# Nanobody swaps against a putative endonuclease from Bacteroidota

Target sequence: MACYFYILRSARLDKFYVGHTCEDLEERIRKHLSNHSGFTAKSKDWELVYHEEFSDKGAAYFRERTVKAWKSKKKINDLINSIG

Starting nanobody, numbered sequentially: QVQLVESGGGLVQAGGSLRLSCAASGFTVSTSNLGWYRQAPGKQRELVAAIFSNGSTSYADFVKGRFTISRGNAKNTVYLQMNSLSVEDTAVYYCATLKEYRGGRGATVYWGQGTQVTVSS

All structures and effects on binding here are a model's computed estimates, not measurements.

## Mutant 1

Is binding lost on changing the binder's serine 58 to glutamine?

Prediction: No, it improves. In CDR2, Ser58 hydrogen-bonds to target Arg65. The longer glutamine keeps that bond, lies against Arg65 and also bonds to target Tyr61, which probably explains the gain. This mutant becomes the template, the best design so far and the base for further swaps.

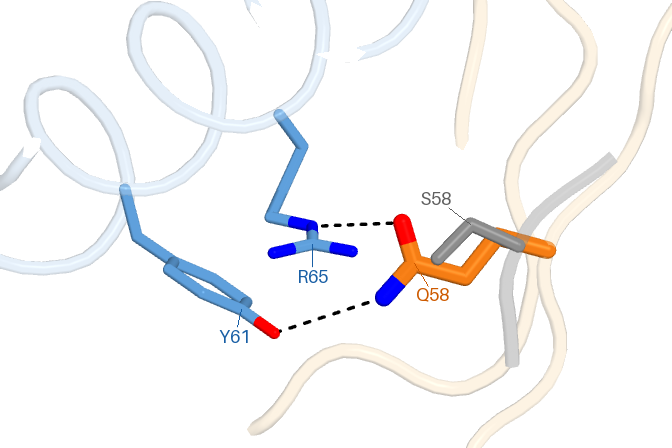
Serine 58 (gray) to glutamine (orange), with target Tyr61 and Arg65 (blue). Here and below, any dashes link polar atoms that lie close in one sampled model; some don't hold up in repeat predictions, and the text doesn't count them.

## Mutant 2

If I change glycine 106 to arginine, does binding go down?

Prediction: Yes, it drops sharply. The backbone of this CDR3 glycine hydrogen-bonds to target Tyr50 and Glu52. With arginine, no reliable complex emerges, perhaps because so close an approach leaves little room for a side chain. Glycine stays.

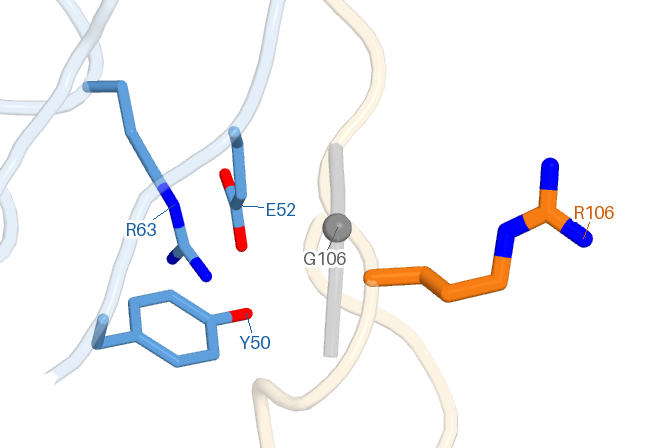
Glycine 106 to arginine, with target Tyr50, Glu52 and Arg63.

## Mutant 3

Plainly, does threonine 108 to lysine help or harm binding?

Prediction: Neither, really. This CDR3 position makes no lasting target contact with either residue, so the added charge seems to find no partner. The template is unchanged.

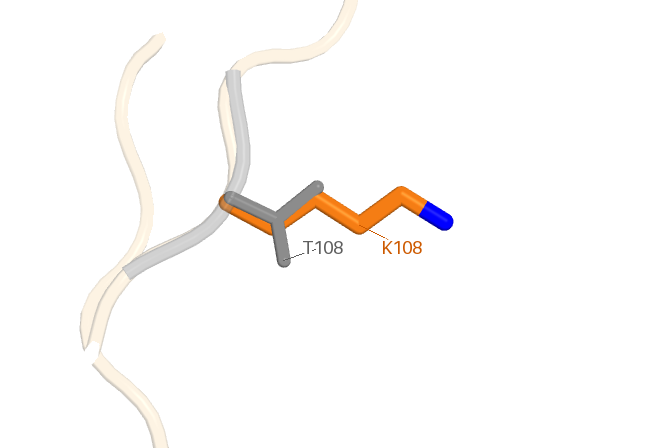
Threonine 108 to lysine, with no target residue near enough to draw.

## Mutant 4

Do alanine 50 to tryptophan, alanine 107 to leucine and valine 109 to leucine strengthen the binder's hold?

Prediction: No, it weakens. Originally, CDR2's Ala50 grazes target Phe62, while in CDR3 Ala107 meets target Arg63 and Val109 meets target Ala59 and Phe62. The mutant docks differently: Trp50 lies on target Arg30, Leu107 on target Glu26, Ile29 and Leu48, and Leu109 on target Leu33 and Ser34. The combined bulk may not fit the original site, and the swaps are dropped.

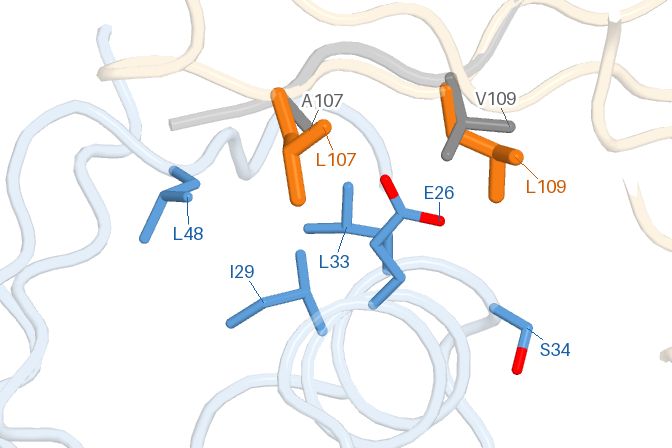
Alanine 107 and valine 109 to leucine, with the old binder overlaid on the new pose near target Glu26, Ile29, Leu33, Ser34 and Leu48.

## Mutant 5

Is binding lost with glycine 35 to alanine?

Prediction: No, it increases. In CDR1, Gly35 hardly reaches target Phe62. Alanine rests against that ring, and binder Asn33 now does too. The added methyl plausibly fills a small hydrophobic gap. Ala35 joins the template.

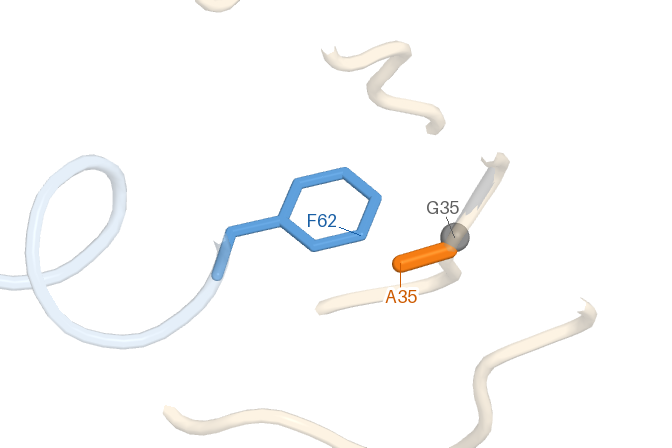
Glycine 35 to alanine, with target Phe62.

## Mutant 6

If I swap leucine 98 to tyrosine, does binding fall?

Prediction: Yes, steeply. CDR3's Leu98 nestles against target Phe62, Arg63 and Thr66. The mutant cannot be placed with confidence, suggesting that a longer, rigid ring fits this spot poorly. Leucine stays.

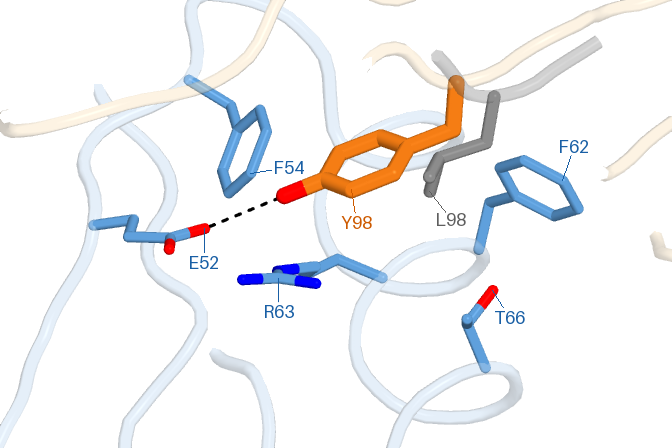
Leucine 98 to tyrosine, with target Phe62, Arg63 and Thr66.

## Mutant 7

Does glycine 103 to serine help binding or harm it?

Prediction: It makes little difference. This CDR3 glycine brushes target Ser82. Serine also brushes target Gly84, while binder Gly104 loses its backbone hydrogen bond to target Arg63, apparently at little net cost. The swap is not kept.

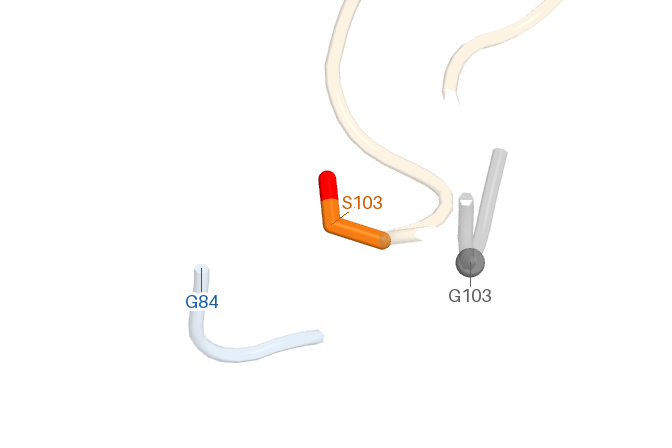
Glycine 103 to serine, with target Gly84.

## Mutant 8

Does asparagine 33 to phenylalanine tighten the binder's grip?

Prediction: No, binding gets much weaker. Asn33 in CDR1 sits against target Phe62. Aromatic rings can stack well, but this mutant finds no convincing pose, possibly for lack of space. The template keeps asparagine.

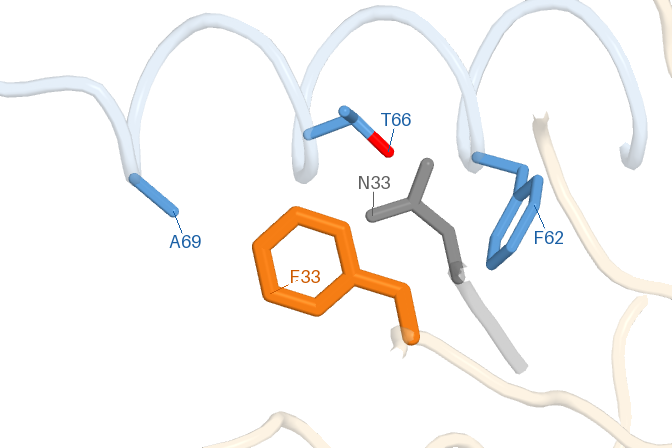
Asparagine 33 to phenylalanine, with target Phe62, Thr66 and Ala69.

## Mutant 9

Is binding lost on returning glutamine 58 to serine?

Prediction: Yes, it declines greatly. Serine still hydrogen-bonds to target Arg65 but no longer lies along it, so glutamine's value seems to include its longer packing surface. Gln58 remains.

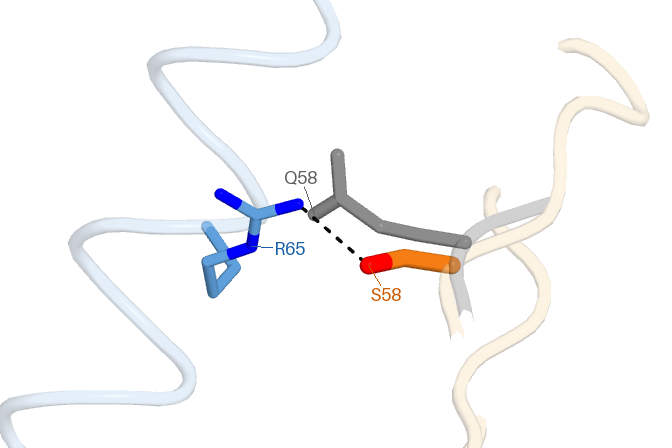
Glutamine 58 to serine, with target Arg65.

## Mutant 10

If I introduce asparagine 33 to leucine, leucine 34 to phenylalanine and arginine 105 to threonine, does binding go down?

Prediction: Yes, a long way. In the template, CDR1's Asn33 presses on target Phe62 and Leu34 skims it, while CDR3's Arg105 rests on target Tyr50. The mutant has no dependable pose, and no single swap can be blamed. None is kept.

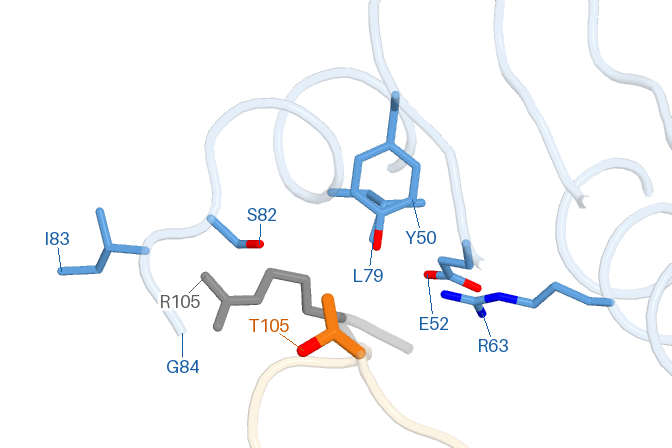
Arginine 105 to threonine, overlaid on the earlier pose near target Tyr50, Ser82 and Ile83.

## Mutant 11

Put simply, does threonine 97 to isoleucine help or harm binding?

Prediction: It harms it severely. Thr97 in CDR3 only grazes target Phe62, so its contacts do not explain why the mutant lacks a credible pose. Threonine might support the loop's shape. It stays.

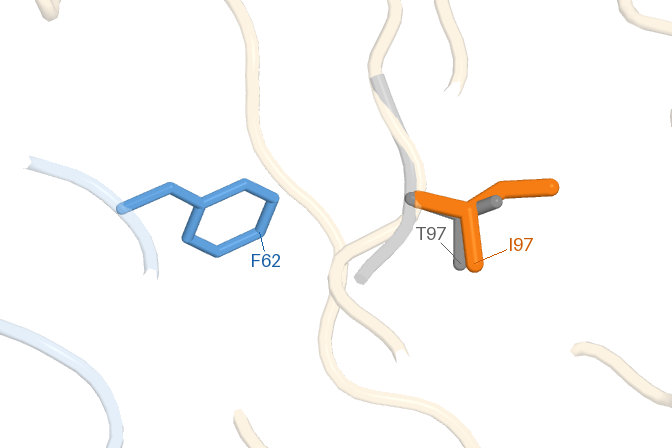
Threonine 97 to isoleucine, overlaid on the earlier pose near target Phe62.

## Mutant 12

Do lysine 99 to glutamine, arginine 102 to proline and glycine 103 to serine strengthen the hold on the target?

Prediction: Yes, they strengthen it. CDR3 positions 99 and 102 make no stable contact before or after, and Ser103 adds only faint touches on target Ile83 and Gly84, so contacts explain little. Serine alone was neutral earlier. Proline may stiffen the loop, or shedding positive charge may help. All three swaps enter the template.

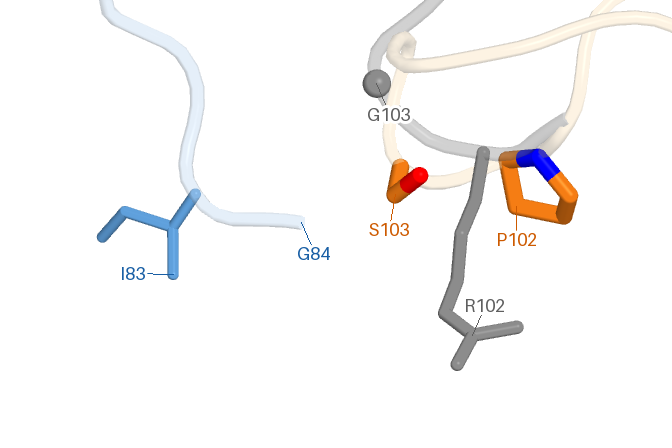
Glycine 103 to serine and arginine 102 to proline, with target Ile83 and Gly84.

## Mutant 13

Does binding suffer with glutamine 58 to threonine?

Prediction: Yes, it declines. Threonine keeps the hydrogen bond to target Arg65 but gives up the packing there and the bond to target Tyr61. Like serine, it is probably too short. Glutamine stays.

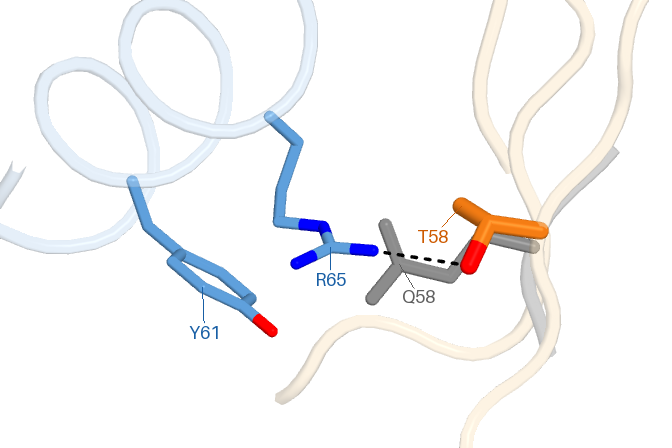
Glutamine 58 to threonine, with target Tyr61 and Arg65.

## Mutant 14

If I combine asparagine 33 to tryptophan, threonine 97 to tyrosine and glutamate 100 to glutamine, does binding drop?

Prediction: Yes, drastically, and no trustworthy complex is modelled. Large rings replace two residues beside target Phe62, and neutral glutamine cannot reproduce the salt bridge from CDR3's Glu100 to target Arg63. Crowding, lost charge or both could be responsible. The template stands.

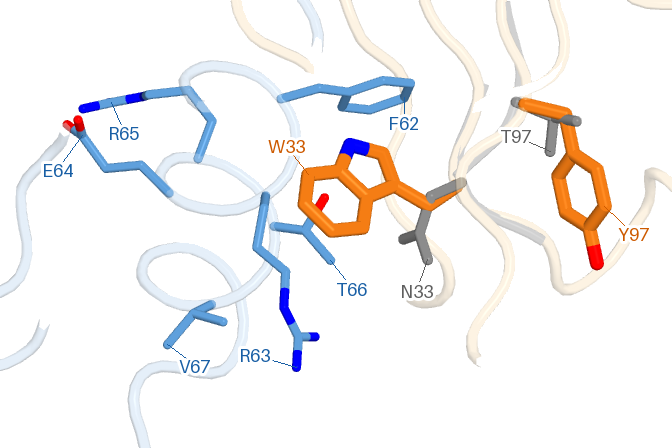
Asparagine 33 to tryptophan and threonine 97 to tyrosine, overlaid on the earlier pose along target Phe62 through Val67.

## Mutant 15

Is alanine 35 to arginine a help or a harm to binding?

Prediction: A serious harm. Ala35 fits against target Phe62, where a long, charged side chain probably has no room. The mutant settles into no clear pose, and alanine remains.

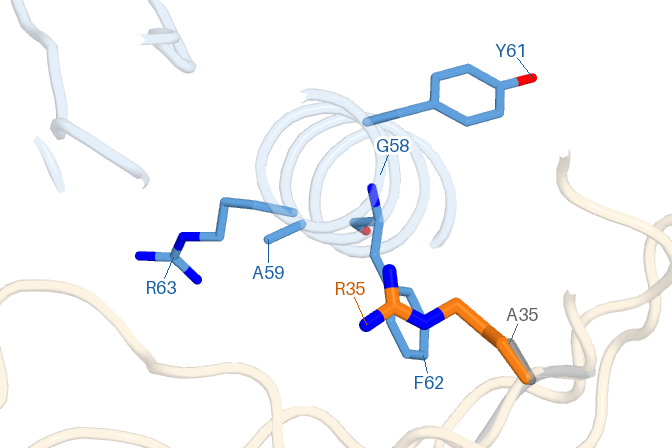
Alanine 35 to arginine, overlaid on the earlier pose near target Gly58, Tyr61 and Phe62.

## Mutant 16

Does asparagine 33 to threonine make the binder hold on more firmly?

Prediction: No, far less firmly. Threonine still contacts target Phe62, but binder Asn54 loses its hydrogen bond to the backbone of target Ala69. The branched side chain may disturb neighbouring CDR2, so size alone seems not to govern this position. Asn33 stays.

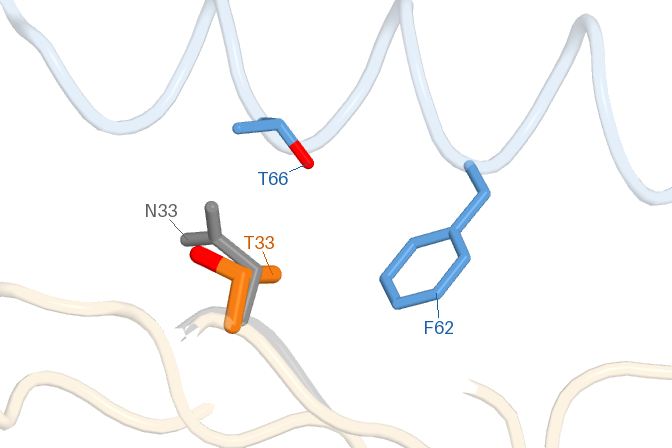
Asparagine 33 to threonine, with target Phe62 and Thr66.

## Mutant 17

Is binding lost with alanine 35 to glycine, glutamine 58 to serine and serine 103 to asparagine?

Prediction: Yes, it falls heavily. Gly35 scarcely reaches target Phe62, and Ser58 retains only its bond to target Arg65. Asn103 gains packing against target Gly84, apparently too little to offset undoing two earlier gains. The swaps are discarded.

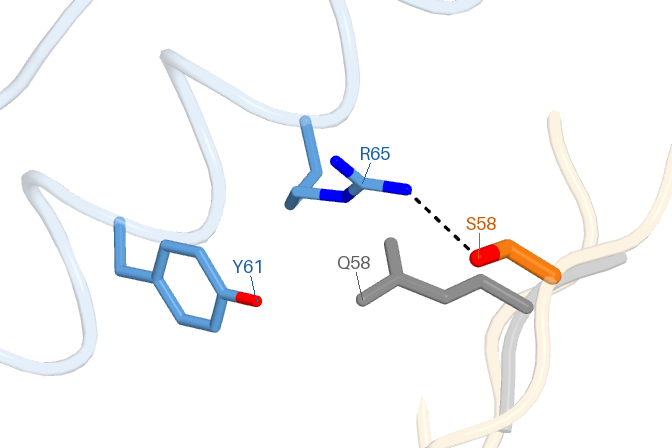
Glutamine 58 to serine, with target Tyr61 and Arg65.

## Mutant 18

If I change glutamine 58 to threonine, proline 102 to arginine and threonine 108 to glutamate, does binding go down?

Prediction: Yes, it drops. Binder positions 102 and 108 have no persistent target contact either way. Thr58 again forfeits the bond to target Tyr61 and the packing on target Arg65, which could suffice, since that swap was unfavorable alone. The template is retained.

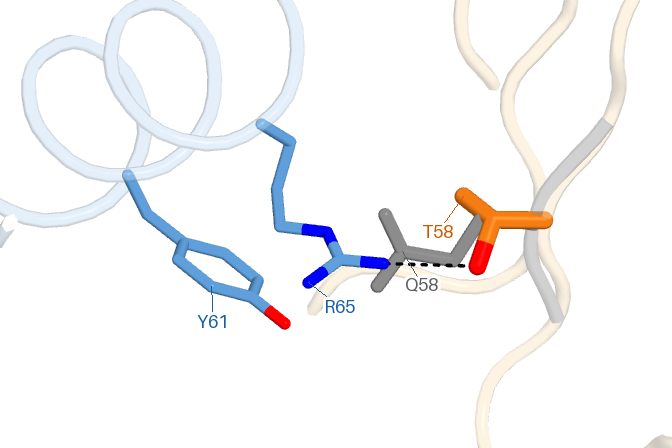
Glutamine 58 to threonine, beside target Tyr61 and Arg65.

## The resulting design

The best design is mutant 12, predicted to bind far better than the start. It carries glycine 35 to alanine, serine 58 to glutamine, lysine 99 to glutamine, arginine 102 to proline and glycine 103 to serine. Confidence in its modelled interface is moderate.

Final sequence: QVQLVESGGGLVQAGGSLRLSCAASGFTVSTSNLAWYRQAPGKQRELVAAIFSNGSTQYADFVKGRFTISRGNAKNTVYLQMNSLSVEDTAVYYCATLQEYPSGRGATVYWGQGTQVTVSS

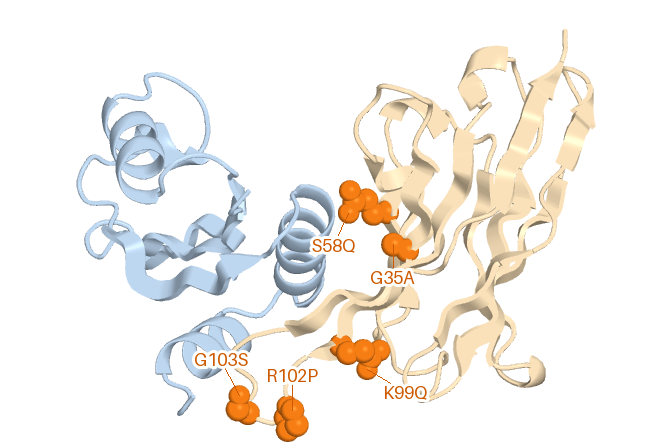
The final complex, with the target pale blue, the binder pale orange and the changed side chains as orange spheres.

## What this target wants

The predictions favor a close fit around target Phe62, supplied by binder Asn33, Ala35, Ala96, Leu98 and Val109. Alanine suits position 35 better than glycine or arginine, and asparagine beats every replacement tried at 33. Along the same helix, binder Tyr37, Leu47 and Phe52 cover target Gly58, Tyr61 and Arg65 respectively, though these were never varied.

Around that core, the favored design has a long, polar glutamine at 58 for target Tyr61 and Arg65, an acidic Glu100 for target Arg63, and Asn54 for the backbone of target Ala69. Binder Gly106 bonds through its backbone to target Tyr50 and Glu52, while Arg105 lies against the target's C-terminal end.

The predictions tolerate some change at binder positions 99, 102, 103 and 108. They disfavor bulky additions around target Phe62, arginine at binder position 106, shorter side chains at 58, and the tested replacements of binder Thr97, despite its slight contact.